# A designed minibinder on the strand edge and helical face of a nematode dehydrogenase

## The target and its site

The target is estradiol 17-beta-dehydrogenase 8 from Rhabditida, an order of nematodes; the chain used here may be only one domain of it. The enzyme belongs to the short-chain dehydrogenase family.

Target: MLASRLAIVTGGGSGIGQEICKKLAASGARLIVADLKKSSALDTAKGLAGNGHEAFEMDVSKPDDVKNLRDFIQSTGAPPAVLVNCAGITKDATLLKMSQQQWQDVINVNLTSIFMLSQMVAREAITSQSPLSIVNVSSIVGKIGNFGQTNYAATKSGVIGFTKSAAKELATK

The site combines two surfaces. One is an exposed strand, L132 to S139, whose backbone can pair with a strand from a partner. The other is helical and largely greasy, with I16, E19, I20, K23 and L24 on one side and I160, T163, K164, A167, K168, L170 and A171 on the other. Lysines dot its rim.

The binder is a 76-residue minibinder.

Starting binder: DEFEFEFEFDDDDDDDDDDIEVSRFRNNGDVLIIIIHAPSIDSEEAIERLASVLVEQLPFLLRTTPRPFHIILVIV

A model of the two together, with the target as the first chain:
């Protein structure tokens, strides 16, 4: 049912992201498997059903890597149809011991990246006048919290709010 | 306001350990957001089920015109 639709999955080299890649490919989608570890992205891409899958090494927290991904998407000649924001990290510490860097790193990867990638991909889909589904992966920790994870919990709660607001804006299109 | 709530256990499986809930929220008949809640992601099988449920949502959403943009929230 997704025949030849272009799908981008961040964190696609392992875990839930890898399994999403497998299911998308089995439905006929062409994958860009994005991951911080090129070897993991390559391993996932090699295992996918169908052809035309690409591994893309990127750090989702870096705006230059998001720009490079946009250029890569444009080079395919296909509009993006699916974006899966699955990349995420933890850097756990109690509130009183958490460094500003532990805080900022988790914010940048888990939350800011979703804004940057969603904005970039939505712009590409709008320019191409083509449909787009954005999938944002959150966590129960964003709803109920967890010891040592004020940063992670904040990002996963922020993803919920971001998703709801973005959905309302995009519904007007 | 036409909110439609849909609660679903995937594939008629016995879901005692892996209850996946799919909720659809609509605005004027169009699907605005899909929330997939997967409280027990502790096995390769549970991850595979979650991915299947997620991907099953996409073909319908991508057929909506003009320029349908949809956002799916997955809570694990």
């Amino acid at each position: 049912m997704l025949a030849s639709r272009l799908a981008i999955v961040t964190g696609g080299g392992s875990g839930i992201g890898q399994e999403i890649c497998k299911k998308l490919a089995a439905s006929g989608a062409r994958l860009i498997v994005a991951d911080l570890k090129k070897s993991s992205a390559l391993d996932t891409a090699k295992g996918l059903a169908g052809n035309g899958h690409e591994a893309f090494e990127m750090d989702v927290s870096k705006p230059d890597d998001v720009k490079n991904l946009r250029d890569f998407i444009q080079s395919t000649g296909a509009p993006p149809a699916v974006l899966v924001n699955c990349a995420g990290i933890t850097k756990d510490a109690t509130l009183l011991k958490m460094s500003q860097q532990q805080w900022q790193d988790v914010i940048n990867v888990n939350l800011t990246s979703i804004f940057m990638l969603s904005q970039m991909v939505a712009r590409e889909a709008i320019t191409s006048q083509s449909p787009l589904s954005i999938v944002n992966v959150s966590s129960i920790v964003g709803k109920i919290g967890n010891f040592g994870q004020t940063n992670y919990a904040a990002t996963k709660s922020g993803v919920i709010g971001f998703t709801k607001s973005a959905a309302k804006e995009l519904a007007t299109k | 306001d036409e909110f439609e709530f849909e609660f679903e256990f995937d594939d008629d499986d016995d879901d005692d350990d892996d209850d996946i809930e799919v909720s659809r929220f609509r605005n004027n008949g169009d699907v605005l957001i899909i929330i997939i809640h997967a409280p027990s992601i502790d096995s390769e099988e549970a991850i595979e089920r979650l991915a299947s449920v997620l991907v099953e949502q996409l073909p319908f959403l991508l057929r909506t015109t003009p320029r349908p943009f949809h956002i799916i929230l997955v809570i694990v």

In the starting model, binder strand 3 (F69 to I75) pairs with the target's exposed strand. Binder helix 2 (I47 to L62) lies against I16, E19, I20, K23 and V82, and ends near M1 and L2. Binder strand 2 brings L32 and I33 to the helix that carries K164, A167 and K168.

Everything below, structures and outcomes alike, is a model's opinion of the interface and not a laboratory measurement. Each round applies its replacements to the best design so far, the incumbent.

## The strand 1 loop, strand 3 and the end of helix 2

Round 1 makes the replacement N28→D in the loop after binder strand 1. The change seems to do nothing for predicted binding, and the incumbent stays. Neither N28 nor D28 has a steady contact with the target. The new negative charge probably matters little because it sits away from the interface.

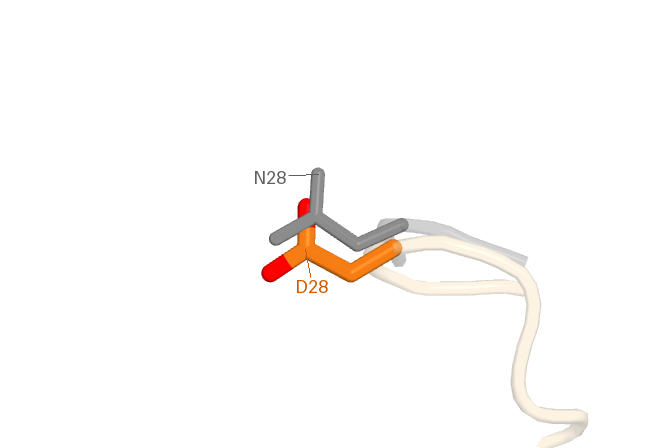
Close-up of N28→D, with the old side chain gray and the new one orange; no target residue, which would be blue, is close enough to be drawn. Here and below, any dashes link polar atoms that lie close in one sampled model; the discussion ignores those that don't recur across predictions.

Round 2 takes I71→V, in the middle of binder strand 3. Swapping in V71 is predicted to leave an equally good binder of the target, so the incumbent is unchanged. I71 packs against the target's I134, T163, A166, A167 and L170; V71 keeps I134, T163 and A167. Valine is smaller but just as greasy, and the contact that remains may be enough.

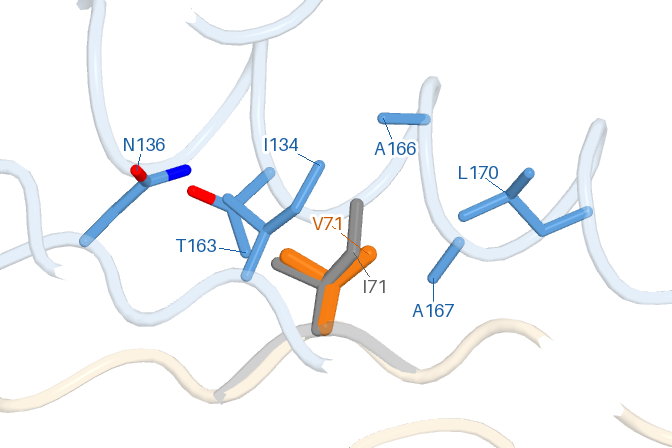
Close-up of I71→V beside the target's I134, N136, T163, A166, A167 and L170.

Round 3 tries R63→Q, at the end of binder helix 2. The predicted binding call against the target is no change, and the incumbent stays. Both R63 and Q63 only graze the target's M1, so the lost positive charge probably had no important partner. Elsewhere, the binder's L32 gains the target's A171 while its V76 loses I16.

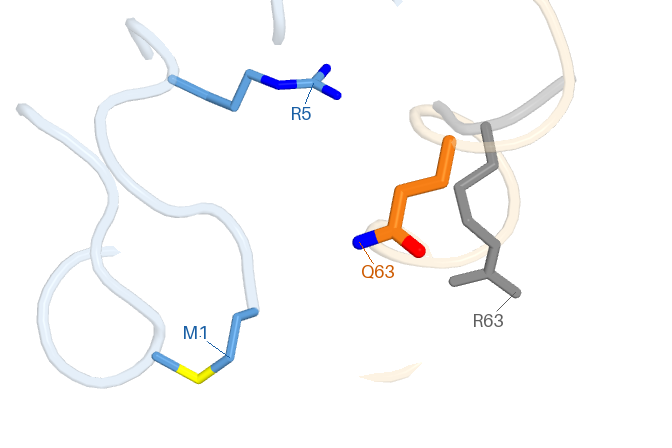
Close-up of R63→Q near the target's M1 and R5.

## Strand 3 and its pairing with the target

Round 4 combines four replacements: N27→R in binder strand 1, F69→V and H70→L in strand 3, and V76→D in the closing loop. In silico, the variant's affinity improves over the running best, and all four are carried into the new incumbent.

The pose shifts, and strand 3 changes which residues do which job. F69 had packed against A125, I126, L132, L170 and K173; V69 instead pairs through its backbone with L132 and I134. That pairing had belonged to H70, whose replacement, L70, now packs on I134, T163 and A167. R27 lightly touches K168, A171 and T172, and D76 keeps I140 but loses its backbone bonds and the contact with I16. A greasy leucine plausibly suits the packing role better than a polar histidine, but the four changes came together and none can be credited alone.

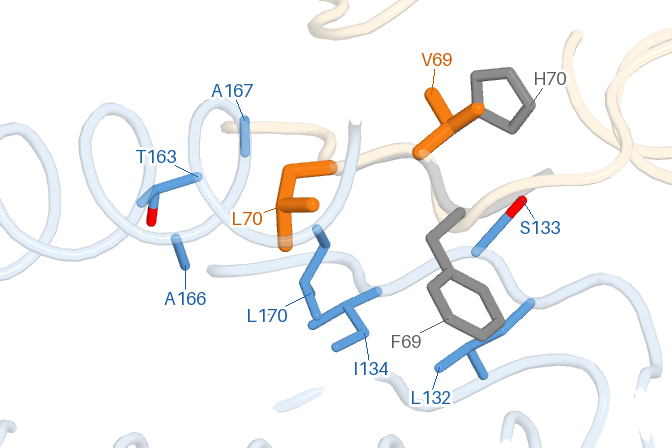
Close-up of F69→V and H70→L beside the target's L132, S133, I134, T163, A166, A167 and L170.

Round 5 makes I75→V, near the end of binder strand 3. Set against the running best, the variant is predicted to bind the same, and the incumbent stays. I75 pairs through its backbone with the target's S138, S139 and I140; V75 retains only the pairing with I140. The two side chains are similar in size and greasiness, which may be why so little changes.

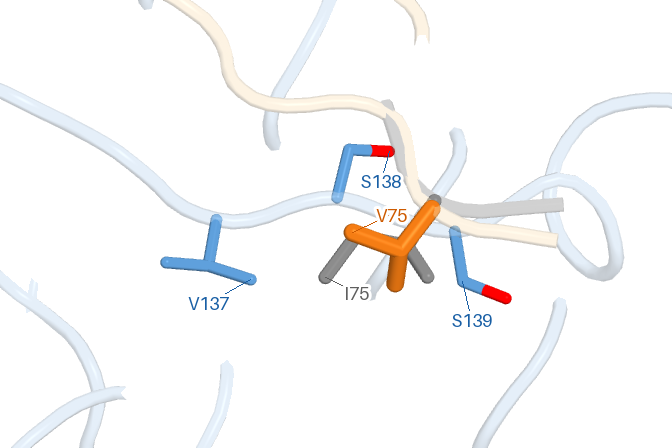
Close-up of I75→V beside the target's V137, S138 and S139.

Round 6 puts L73→W in the middle of binder strand 3. The change seems to hurt predicted binding badly, and the incumbent stays. L73 packs on the target's V135 and V137 while its backbone pairs with N136 and S138. W73 keeps all of that and adds I16 and I20, so the contact list alone does not explain the large drop. The bulk of tryptophan may cost more in fit than its extra contacts return.

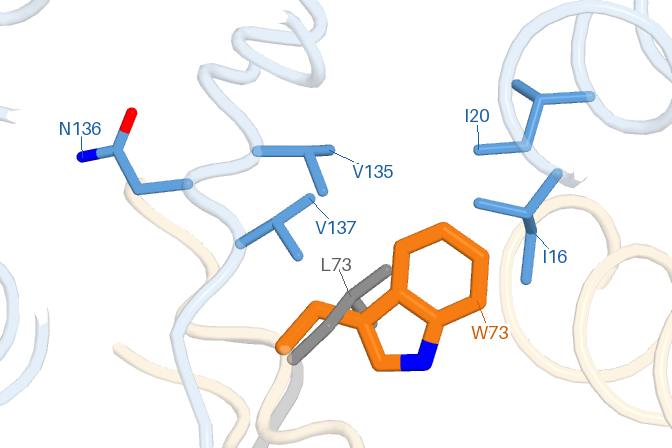
Close-up of L73→W beside the target's I16, I20, V135, N136 and V137.

Round 7 brings four replacements together: F5→M in binder helix 1, R27→Y in strand 1, and I71→V and I75→L in strand 3. Swapping them in is predicted to leave a weaker binder of the target, so none is kept. M5 packs on K168 where F5 packed on K143, and Y27 loses the light touches R27 had made. V71 keeps the contacts of I71, and L75 adds V137 to the backbone pairing of I75. Elsewhere, the binder's E48 loses K23 and its L73 loses V135. Those two losses may contribute, but nothing here separates the four changes.

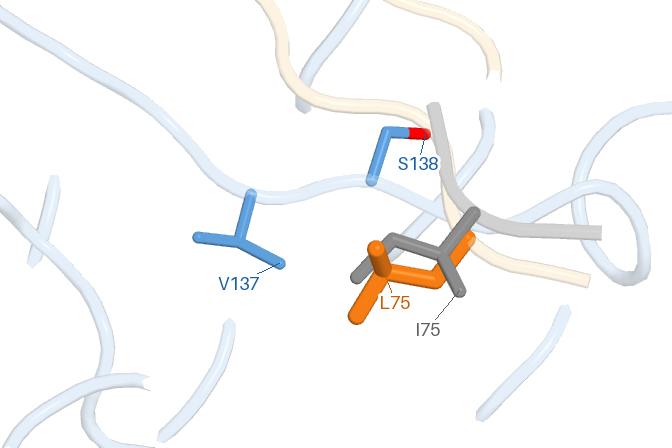
Close-up of I75→L beside the target's V137 and S138.

## The N-terminus, the foot of helix 2 and strand 3

Round 8 is D1→S, at the very start of the binder. The predicted binding call against the target is a gain, and S1 joins the incumbent. Neither D1 nor S1 has a steady contact with the target. The only recorded difference is that the binder's I41 now packs on I16, which is too little to explain the result.

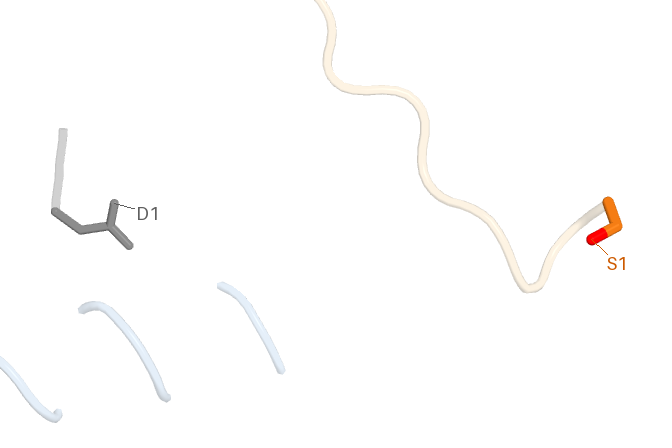
Close-up of D1→S, with the old binder laid onto the new pose; no target residue is close enough to be drawn.

Round 9 replaces P59→R, towards the end of binder helix 2. In silico, the variant's affinity declines relative to the running best, and the incumbent stays. P59 packs on the target's M1 and L2; R59 holds only L2. A charged side chain is probably a poor match for this greasy patch. Nearby contacts also rearrange: the binder's R67 loses K173 and its P68 loses L132, while L62 gains L2.

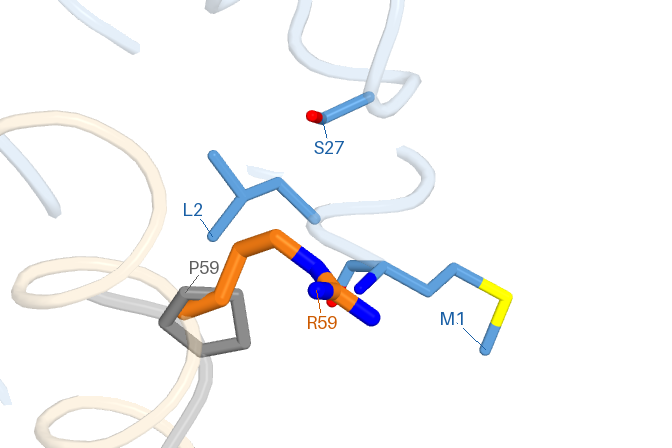
Close-up of P59→R beside the target's M1, L2 and S27.

Round 10 makes V69→I, where binder strand 3 begins its pairing. Set against the running best, the variant is predicted to bind much more weakly, and V69 remains in the incumbent. Both residues pair through their backbones with the target's L132 and I134, and the only listed loss is the distant contact between the binder's I41 and I16. The contacts therefore do not account for the size of the drop, though the added bulk may be unwelcome here.

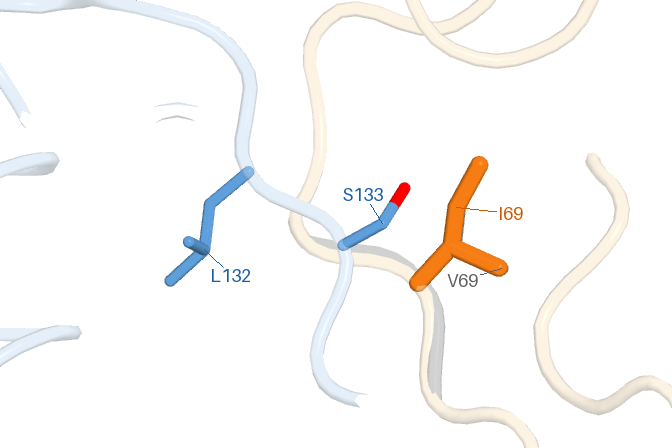
Close-up of V69→I beside the target's L132 and S133.

Round 11 returns to position 73 with L73→E. The change seems to hurt predicted binding badly, and the incumbent stays. E73 gives up the packing on V135 and V137 and the backbone pairing with N136 and S138. In exchange it forms a salt bridge with the target's K143. The likely reading is that one charge pair does not repay the loss of a greasy contact and the strand pairing around it.

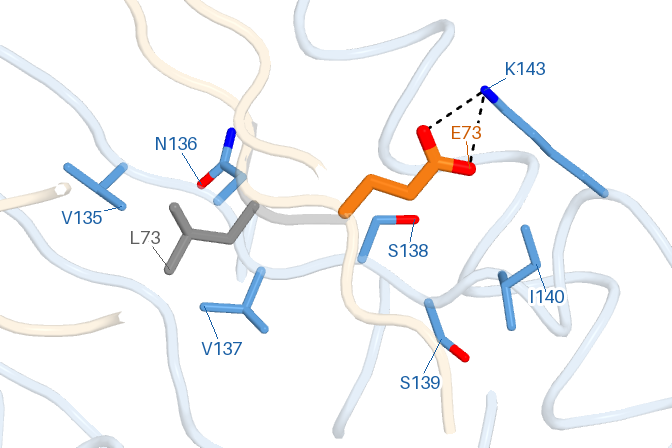
Close-up of L73→E beside the target's V135, N136, V137, S138, S139, I140 and K143.

## Helix 2 and the greasy face of strand 3

Round 12 tries E48→H, on the face of binder helix 2 near the target's E19 and K23. Swapping in H48 is predicted to leave an equally good binder of the target, and the incumbent stays. E48 forms a salt bridge with K23 but sits close to the like-charged E19. H48 loses K23 and hydrogen-bonds to E19 instead. The lost attraction and the relieved repulsion may roughly cancel.

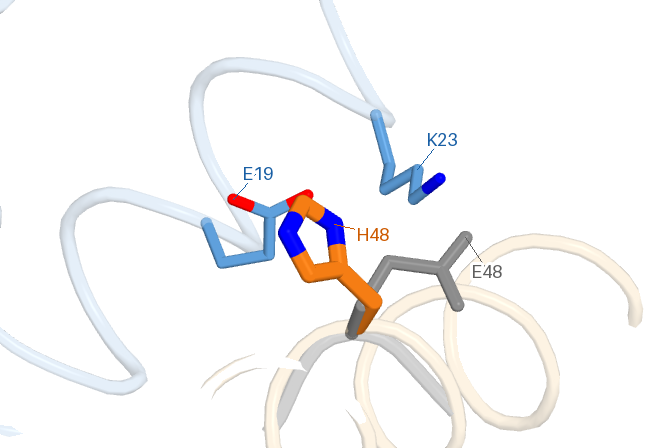
Close-up of E48→H beside the target's E19 and K23.

Round 13 combines L58→V and L61→N in binder helix 2 with L70→A and I72→Y in strand 3. The predicted binding call against the target is a large loss, and none of the four is carried forward. V58 keeps V82, while N61 loses a faint touch on S133. L70 had packed on I134, T163 and A167, and I72 on I160 and T163. A70 and Y72 pair with the target's strand through their backbones instead, and Y72 packs on S133 and V135. The helix-facing grease of strand 3 is thus lost, a plausible cause, though the round cannot say which replacement matters most.

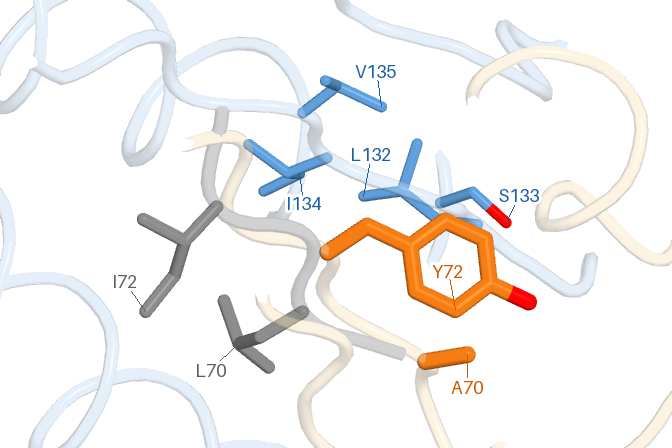
Close-up of I72→Y and L70→A beside the target's L132, S133, I134 and V135, with the old binder laid onto the new pose.

Round 14 makes L54→V, in the middle of binder helix 2. In silico, the variant's affinity declines relative to the running best, and L54 stays in the incumbent. L54 packs on the target's I20 and V135; V54 reaches only V135. The shorter side chain probably fills this greasy spot less well. New contacts from the binder's F3 to K168 and from its L58 to L2 do not make up the difference.

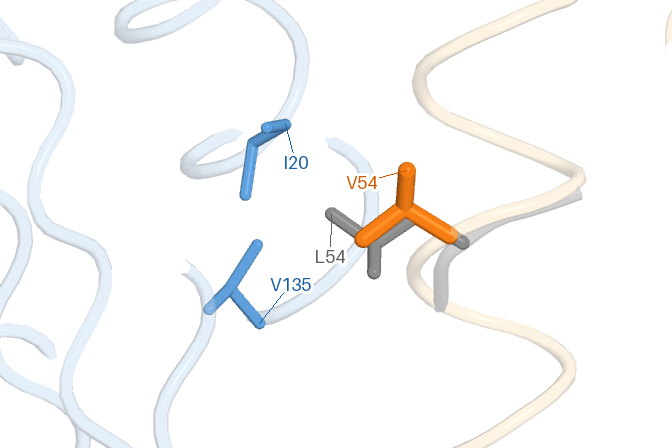
Close-up of L54→V beside the target's I20 and V135.

Round 15 brings together E2→S in binder helix 1, L32→D in strand 2, S52→D in helix 2 and I72→V in strand 3. Set against the running best, the variant is predicted to bind much more weakly, and the incumbent is unchanged. Position 2 has no steady contact either way. D32 only brushes A167 and A171, where L32 had packed on A171. D52 gains a salt bridge with K23, but the binder's E48 loses its packing there. V72 keeps T163 and loses I160. Weaker greasy contact at positions 32 and 72 may contribute, but the changes are not separated.

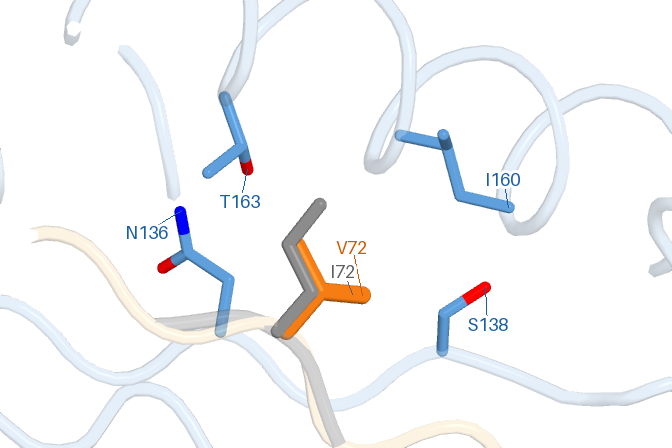
Close-up of I72→V beside the target's N136, S138, I160 and T163.

## The ends of strand 3 and the rim of strand 2

Round 16 revisits the start of binder strand 3 with V69→L. The change seems to hurt predicted binding badly, and V69 stays. V69 pairs through its backbone with the target's L132 and I134; L69 loses both bonds and only grazes L132. The binder's L73 also loses V135. As with isoleucine here, a side chain larger than valine appears poorly tolerated.

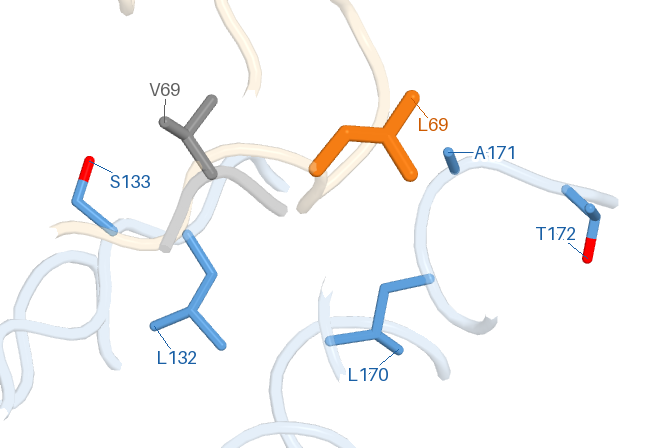
Close-up of V69→L beside the target's L132, S133, L170, A171 and T172.

Round 17 makes V74→M, towards the end of binder strand 3. Swapping in M74 is predicted to leave an equally good binder of the target, so the incumbent stays. V74 packs on S139; the longer M74 reaches S138, S139 and I160. The added greasy contact may be offset by the cost of holding a flexible side chain in place.

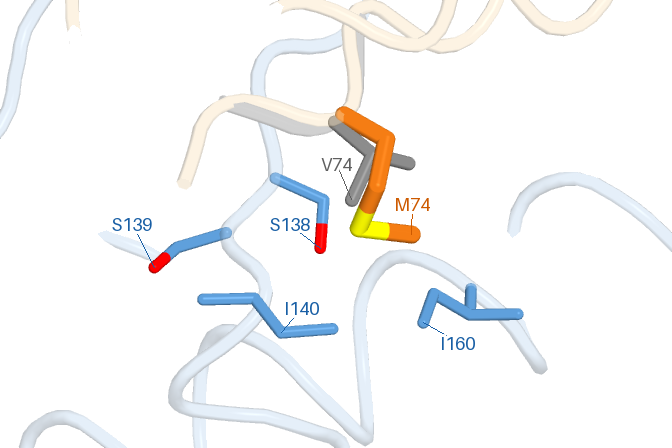
Close-up of V74→M beside the target's S138, S139, I140 and I160.

Round 18 replaces L32→Y in binder strand 2. The predicted binding call against the target is a gain, and Y32 joins the incumbent. L32 packs on A171 alone, whereas Y32 packs on A167, K168 and A171. The larger aromatic side chain probably covers more of this helix.

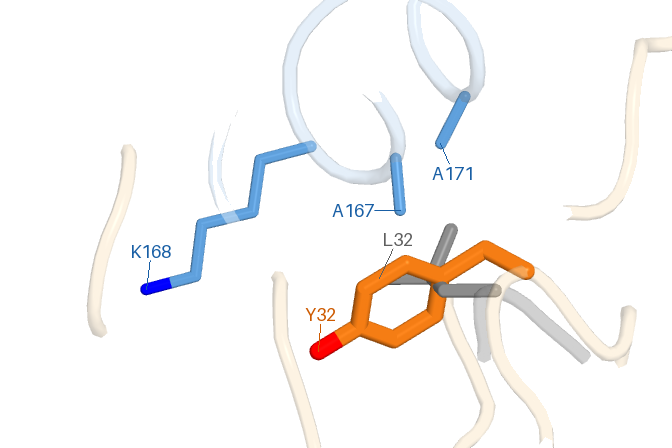
Close-up of L32→Y beside the target's A167, K168 and A171.

## The complete design

The best design carries D1→S, N27→R, L32→Y, F69→V, H70→L and V76→D. It is predicted to bind far better than the starting binder, and the model is confident of its interface.

Final binder: SEFEFEFEFDDDDDDDDDDIEVSRFRRNGDVYIIIIHAPSIDSEEAIERLASVLVEQLPFLLRTTPRPVLIILVID

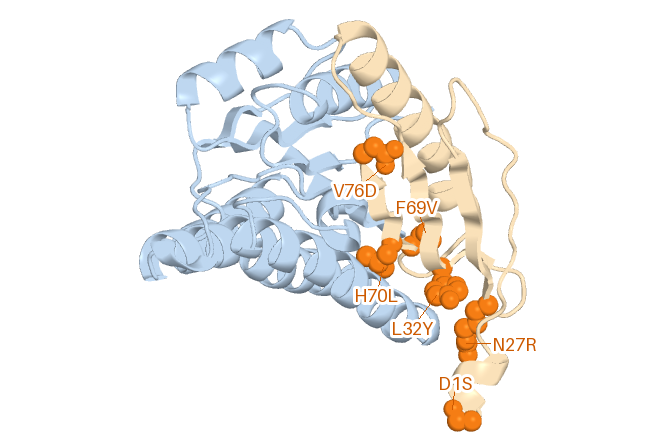
The whole final complex, with the target pale blue, the binder pale orange, and the side chains that differ from the start shown as orange spheres.

## What this target wants from a binder

The predictions favor a binder strand that pairs with the target's L132 to I140 and offers greasy side chains of the right size. Position 69 favors valine: isoleucine and leucine both cost a great deal in the final register. Position 73 favors leucine, packed on V135 and V137; tryptophan and glutamate both fare far worse, so neither extra bulk nor a charge is advisable. Positions 71, 74 and 75 look more forgiving, since single changes among greasy residues there are neutral, although I71→V was tested alone only before the strand shifted.

Facing the target's helices, L70 and I72 supply grease to I134, I160, T163 and A167. Keeping them greasy looks sensible, but this advice rests on combined changes. At position 32, a broad aromatic side chain over A167, K168 and A171 is favored over leucine.

On binder helix 2, L54 should stay large enough to reach both I20 and V135, and P59 suits the greasy patch at M1 and L2 better than arginine does. Position 48 tolerates either glutamate or histidine between E19 and K23.

The main things to avoid are charge in the greasy strand contacts and bulk where the strands pair closely. New contacts are not a reliable guide by themselves: W73 gains some and loses badly, while S1 touches nothing and still comes with a predicted gain that the contacts leave unexplained.